Mutating a nanobody against a RusA family endonuclease

The starting design is a nanobody (VHH) that sits along a helix of its target, a RusA family crossover junction endodeoxyribonuclease from Eubacteriales. All structures here are computed, and every effect on binding is a prediction drawn from how a model rates the interface, with nothing measured.

Target sequence: MRIVLNGVPPSLNRFAGRLNGWEYRGEKERWTSAVQWLAKRELARLGRPAAPDFAHVAITYFFPDRRRRDPDNYGGKFLLDGLTKAGAIRDDSFAHIALTVRGDTDRKRPRTEIVVTEGDKK

Starting nanobody: EVKLVESGGGLVQPGGSLRLSCAASGSISNLIAVGWYRQTPGKQRDLVADILIGGFTDYGDSVKGRFTISRDNTKNTVYLQMNSLKPEDTAVYYCYGPVNYDNKYWGQGTQVTVSS

Co-folded model of the target and the binder:
Amino acid sequence: MRIVLNGVPPSLNRFAGRLNGWEYRGEKERWTSAVQWLAKRELARLGRPAAPDFAHVAITYFFPDRRRRDPDNYGGKFLLDGLTKAGAIRDDSFAHIALTVRGDTDRKRPRTEIVVTEGDKK
Amino acid sequence: EVKLVESGGGLVQPGGSLRLSCAASGSISNLIAVGWYRQTPGKQRDLVADILIGGFTDYGDSVKGRFTISRDNTKNTVYLQMNSLKPEDTAVYYCYGPVNYDNKYWGQGTQVTVSS
């Protein structure tokens, strides 16, 4: 299944002094809810398949500029939670997913692409 | 109780434009999604566009680049701007809102007919 959202979630280091703030909670809720809705809609379109025992989750961020961004601040925490809540993956543990995170640039259409495929834990 | 009322449908020539409106009886600012589906006779309803909480938008492949969804939270109204209309866009257009993540409620529908 494939999900596309306009924009890119905020870097985790932007919330270092605000991790318990209303802004962090708002962004978490915003992104997780959007992923959950879109994933549930896609699952319905696909005939409501059960979550696979193991999945490959590929996240690609298309940033609006080329400023430095470190992958460990873009681990996809909000996105994986949305996928779990929708039933697209069993959970975000190593037992159930392999995660790939990539960064790219697209000034005209910044976005987040998420691809979930059934896989083998190997 | 939130009610949804569509308007702005009608007859238009190919290449023309229409703007649909969906007026809600209550606040739409906290709904996870609001948007539009369309249905031709004998077929299932297809996604046209929706707009999610936080401003995320999504479009059906056949309308991407031609249609634009927006909302005005102060007027509790969702808009669908339809440009470059084609005969294949002929359908009843339904506004929708969520009951929950699995279920939707629908407006009455508005007919759009694209014909020369």

Numbering runs sequentially along each chain and follows no antibody scheme. The target helix presents W37, which is surrounded by the binder's I32 and A33 from CDR1, D50 and L52 from CDR2, and Y96, P98, Y101 and K104 from CDR3. On one side, binder F56 rests against target L5, R30, W31 and A34, while binder G54 and T57 make backbone hydrogen bonds to target R30 and N6, respectively. On the other side the contacts are ionic: binder D50 and D58 pair with target R41, and binder D102 with target K40. All mutations are in the nanobody, and each variant is compared with the parent, meaning the best design at that point.

1. D58T is predicted to be helpful and is carried forward. The CDR2 aspartate forms a salt bridge with target R41, whereas threonine hydrogen bonds to that arginine and touches target L38. Since binder D50 already offers R41 a negative charge, a neutral partner may be enough here, and it would cost less to withdraw from water than a second carboxylate.

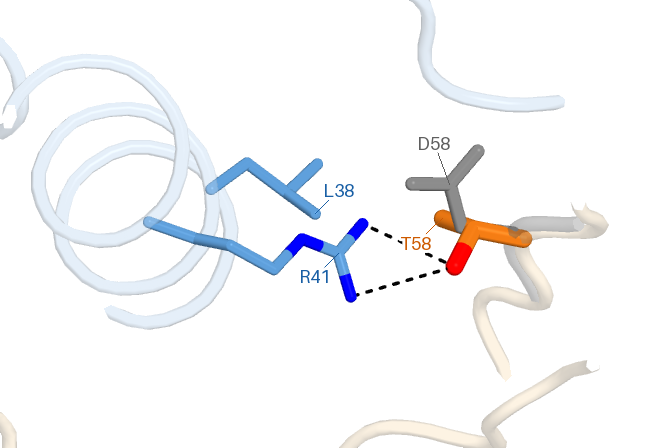
D58T, with the old side chain in gray, the new one in orange, and target L38 and R41 in blue. Each close-up shows one of several predicted models, with close polar atoms joined by dashes; the description keeps to bonds found in a majority of the models.

2. I32K/P98A/Y101F/N103L ranks higher and becomes the parent. Binder K32 and A98 lie against target W37 as their predecessors do, and position 103 has no stable contact before or after. The clearest change is at CDR3 position 101, where tyrosine meets target Q36 and W37 but phenylalanine lies along W37, K40, R41 and A44. Without its hydroxyl, the ring may better suit the aliphatic parts of those side chains, although the gain cannot be assigned to one mutation. It comes despite binder Y96 losing its packing against W37 and binder D102 losing its salt bridge to K40.

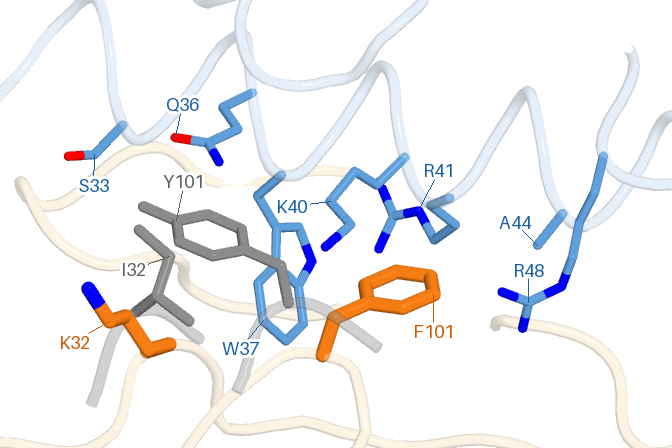
Y101F and I32K, with target residues including Q36, W37, K40, R41 and A44.

3. The reversion K32I has a negative predicted effect, so lysine stays. Either side chain contacts target W37. With isoleucine, binder I53 and F101 pick up target S33 and binder Y96 regains W37, while F101 loses target R41. This isolates K32 as useful in the parent, perhaps through how the neighbouring loops settle, though its own contacts do not explain why.

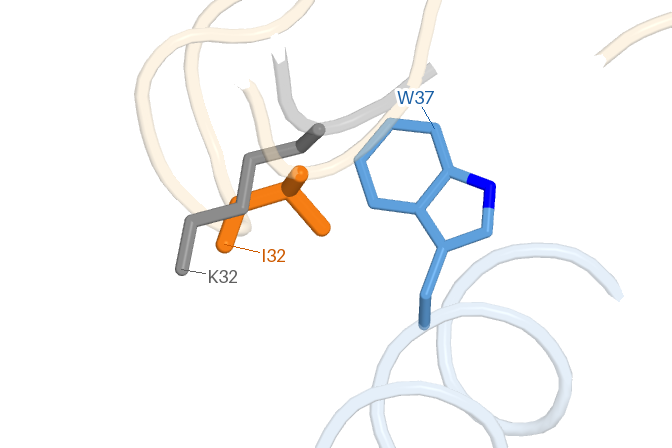
K32I beside target W37.

4. T58R ranks far lower than the parent. Arginine reaches target L38, but it replaces the hydrogen bond to target R41 with a positive charge close to that residue, and binder A98 comes away from target W37. Repulsion between the two arginines is the likely cost.

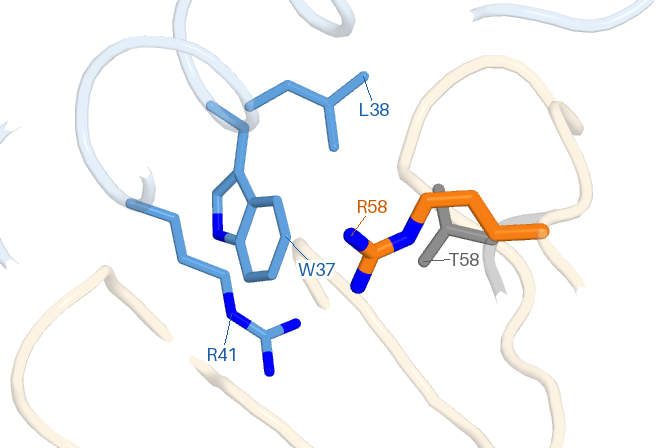
T58R with target W37, L38 and R41.

5. L52G is predicted to be very harmful. In the parent this CDR2 leucine covers target W37 and L38, whereas glycine makes no lasting contact. A new contact between binder I53 and target S33 does not compensate, presumably because a hydrophobic patch on the helix has lost its partner.

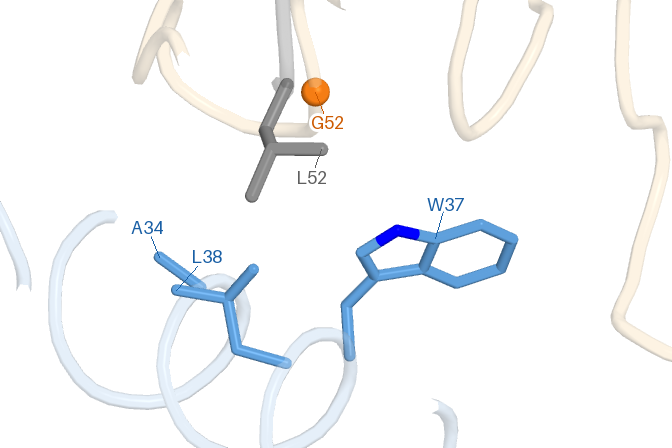
L52G opposite target A34, W37 and L38.

6. L52Y is inferior by the score, and leucine is retained. Tyrosine keeps the contacts with target W37 and L38 and adds A34, while binder I53 gains target S33 and binder T57 gains a hydrogen bond to target N6. These additions do not account for the decline. One reading is that tyrosine fills the space glycine leaves empty, but its rigid ring and polar tip fit less comfortably than leucine does.

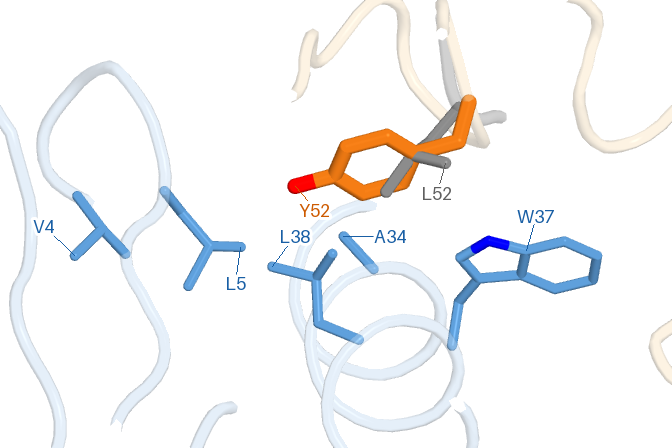
L52Y among target V4, L5, A34, W37 and L38.

7. For F56I/Y96P, the predicted effect is strongly negative. The nanobody can no longer be placed reliably, so there are no new contacts to read. In the parent, F56 spans target L5, R30, W31 and A34, while Y96 only grazes target W37 and R41. Isoleucine may cover the F56 site poorly, and proline may distort the backbone at the base of CDR3; either could be responsible.

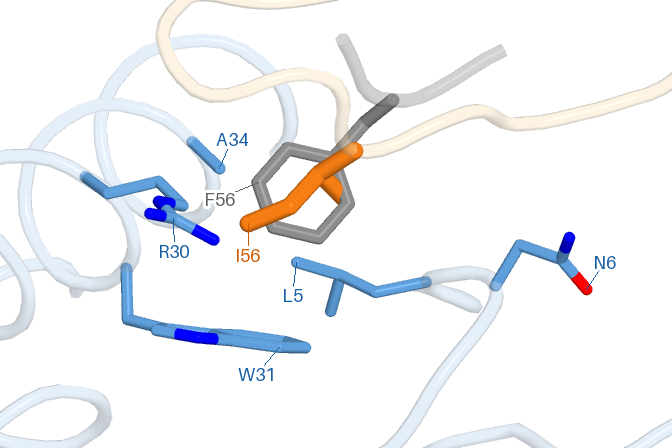
F56I with target L5, N6, R30, W31 and A34.

8. I53N/G54D/N100I/F101Q ranks much lower, and its docking is uncertain. The parent's I53 and N100 only brush target S33 and W37, respectively, but G54 makes the backbone hydrogen bond to target R30 and F101 lies along the helix. Restricting the backbone at 54 or exchanging the ring at 101 for an amide could each be costly, though the four mutations cannot be separated.

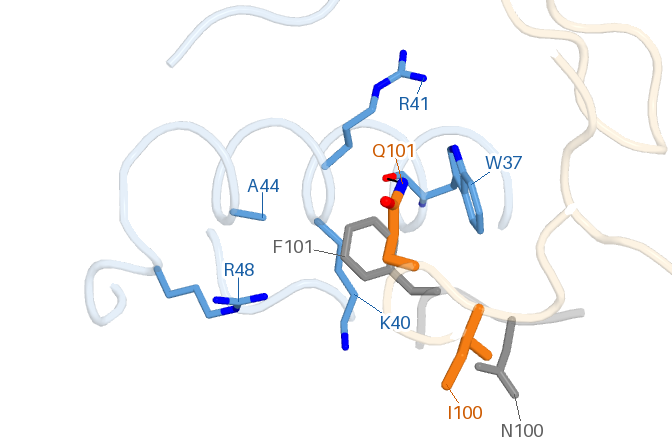
F101Q and N100I near target W37, K40, R41, A44 and R48.

9. L52Q/G54A is far inferior by the score. Binder Q52 touches target A34 and W37 but lacks leucine's contact with L38. Binder A54 preserves the backbone hydrogen bond to target R30 and also leans against that residue. A polar amide on a hydrophobic patch is a plausible cause, in keeping with the other changes at 52, but a penalty from the added methyl group is not excluded.

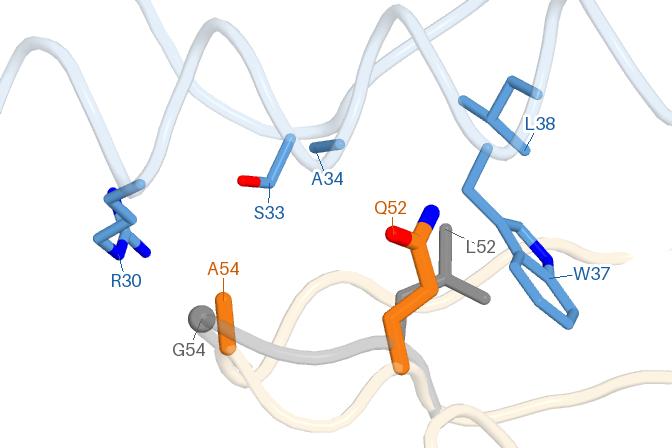
L52Q and G54A with target R30, S33, A34, W37 and L38.

10. D50E/F56Y/Y96F/F101G is predicted to be strongly harmful, and no dependable complex emerges. Three of the mutations look conservative, yet glutamate lengthens the side chain that pairs with target R41, and tyrosine adds a hydroxyl to the ring beside target L5 and W31. Y96F alters only a marginal contact, while F101G removes a whole ring from the helix face. The loss could come from several of these together.

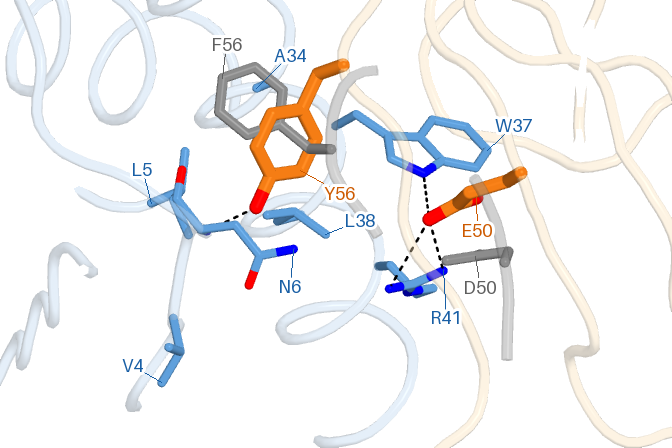
F56Y and D50E, with target residues including L5, N6, A34, W37 and R41.

11. F56S/Y96E ranks far below the parent, with the binding mode unresolved. Serine is too small and polar to replace phenylalanine against target L5, R30, W31 and A34. Glutamate at binder position 96 might in principle pair with target R41, but nothing here supports that. As in variant 7, the two positions change together, so neither can be blamed alone.

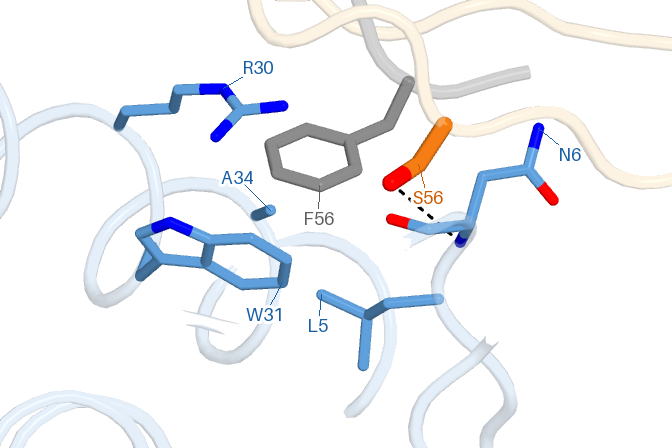
F56S beside target L5, N6, R30, W31 and A34.

12. The predicted effect of D50T/A98I is sharply negative. The resulting placement is too uncertain to interpret, so any explanation rests on the parent. Threonine cannot reproduce the salt bridge from binder D50 to target R41, and a branched isoleucine may crowd target W37 where binder A98 fits against it.

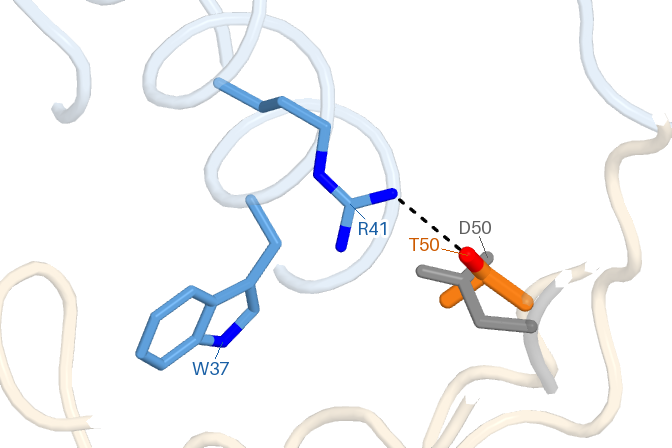
D50T with target W37 and R41.

13. A33W/A98W is greatly inferior by the score and yields no trustworthy arrangement of the two proteins. Both binder alanines, one in CDR1 and one in CDR3, directly touch target W37 in the parent. Their small size probably leaves room for its indole ring, and two added tryptophans could take up that room.

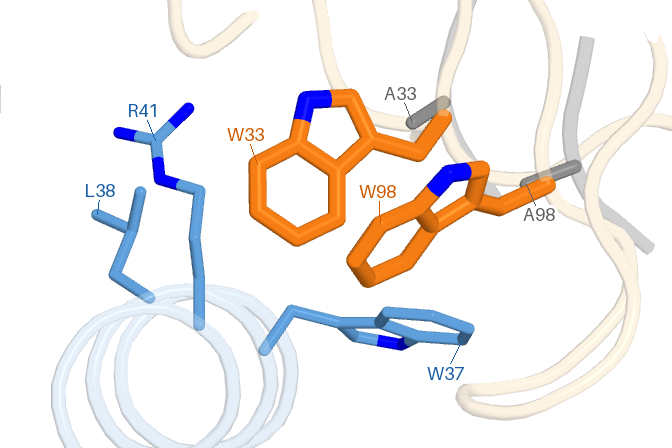
A33W and A98W with target W37, L38 and R41.

14. G54F/F56Y/A98Y/F101H is predicted to be highly harmful, and the model cannot say with confidence where the nanobody sits. Large rings replace the binder's glycine beside target R30 and its alanine beside target W37, while both interface phenylalanines become more polar. Crowding and poorer hydrophobic packing are reasonable suspects, but neither is isolated.

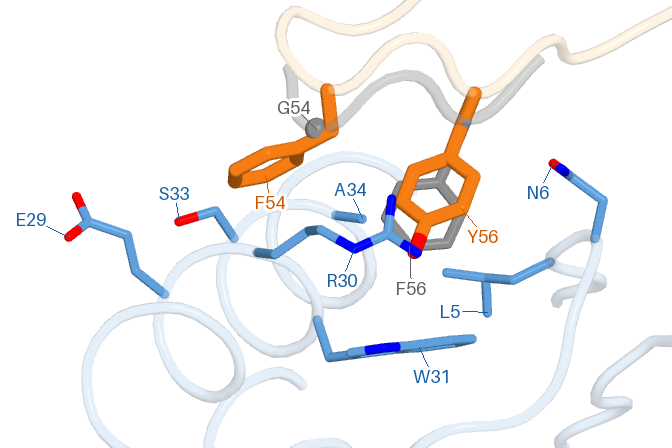
F56Y and G54F laid onto the parent's pose, with target residues including L5, R30, W31 and A34.

15. I53S/N100R is superior by the score and becomes the new parent. Serine gives up the faint contact that binder I53 has with target S33, and R100 only skims target W37, as asparagine does. The contacts do not explain the gain. Polar side chains may simply suit these positions at the rim, and the benefit could come from either mutation or both.

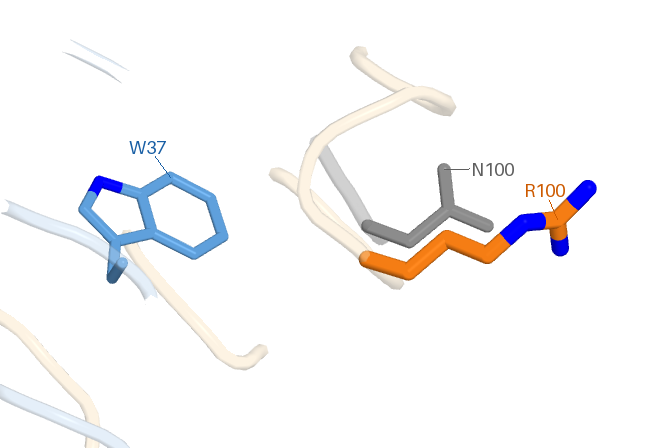
N100R near target W37.

16. F56M ranks far lower, so phenylalanine stays. Methionine still reaches target L5, W31 and A34 but loses R30, while binder F101 gains a contact with target A44. Here position 56 changes alone, and hydrophobicity by itself appears insufficient. The flat, rigid ring probably covers this site, including R30, in a way that a flexible chain cannot.

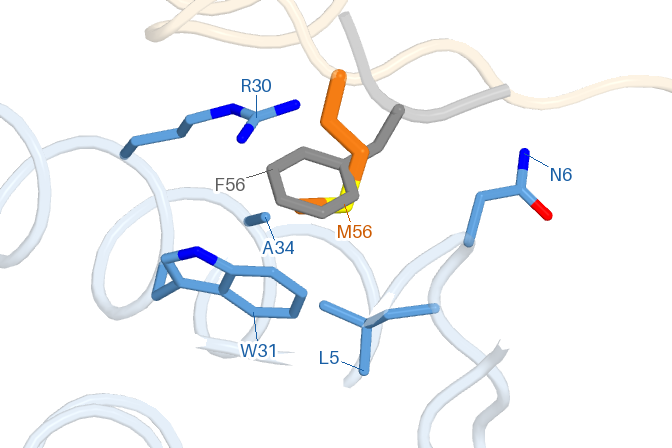
F56M among target L5, N6, R30, W31 and A34.

17. S53T/T58D/V99I/R100S has a negative predicted effect and is not kept. Binder T53 and S100 make only glancing contact with target R30 and W37, respectively, and position 99 still has no consistent partner. D58 touches target L38 and restores the salt bridge to target R41 in place of threonine's hydrogen bond. The result agrees with the preference for threonine in variant 1, but replacing S53 and R100 may also contribute.

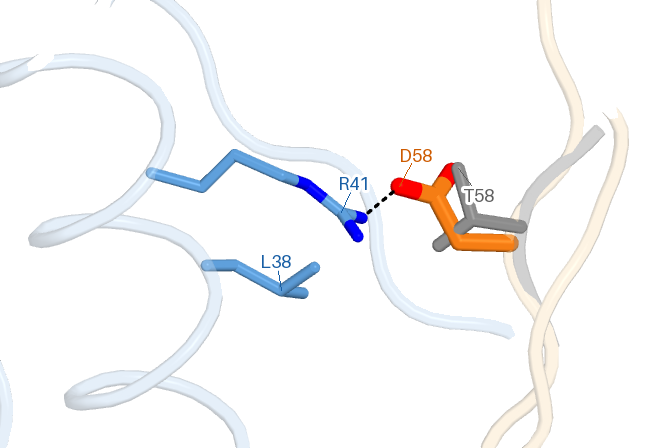
T58D with target L38 and R41.

18. L52K/F56L/T57A/Y96S is predicted to be severely harmful, leaving the orientation of the nanobody in doubt. Lysine puts a charge where leucine covers target A34, W37 and L38, and F56L removes the neighbouring aromatic ring. Both positions are sensitive when mutated alone. The parent's T57 makes a backbone hydrogen bond to target N6 and its Y96 is peripheral, but those mutations cannot be cleared either.

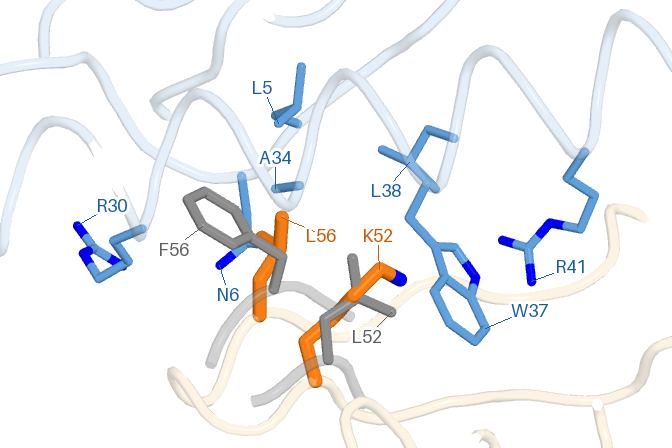
F56L and L52K laid onto the parent's pose, with target residues including L5, R30, A34, W37 and L38.

The best design overall is variant 15, which carries I32K/I53S/D58T/P98A/N100R/Y101F/N103L. It ranks far higher than the starting design, and its interface is predicted with confidence.

Final nanobody: EVKLVESGGGLVQPGGSLRLSCAASGSISNLKAVGWYRQTPGKQRDLVADILSGGFTTYGDSVKGRFTISRDNTKNTVYLQMNSLKPEDTAVYYCYGAVRFDLKYWGQGTQVTVSS

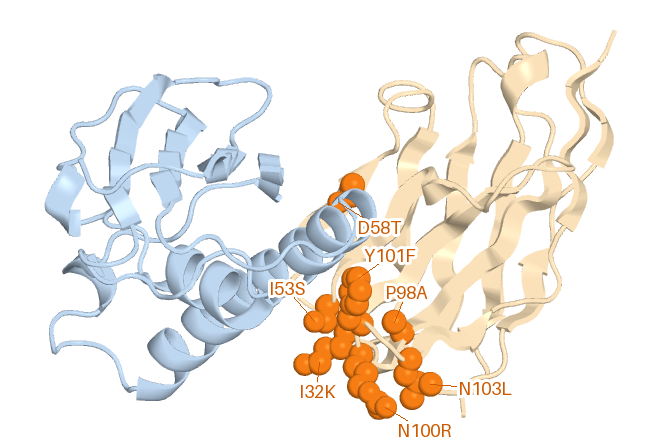
The whole final complex, with the target in pale blue, the binder in pale orange, and side chains that differ from the start as orange spheres.

Against this target, the predictions favor a binder that fits closely around W37 and covers the hydrophobic surface beside it. CDR2 carries much of the interface, with phenylalanine at 56 against target L5, R30, W31 and A34, leucine at 52 against target A34, W37 and L38, and backbone hydrogen bonds from G54 and T57 to target R30 and N6. Target R41 is best served by aspartate at binder position 50 together with a neutral threonine at 58. Around W37, the favored binder has lysine at 32, alanines at 33 and 98, and phenylalanine at 101 extending toward target K40 and R41, with polar S53 and R100 at the rim. Of that last group, only K32 is tested alone.

The predictions argue against a positive charge at binder position 58, against replacing the ring at 56 even with hydrophobic methionine, and against either removing the side chain at 52 or enlarging it to tyrosine. Evidence from combined mutations also discourages bulk at 33, 54 and 98. Binder K64, in the framework, remains near the like charge of target R109, with an untested effect. Throughout, the fit of each side chain appears to matter more to predicted binding than an extra contact or salt bridge.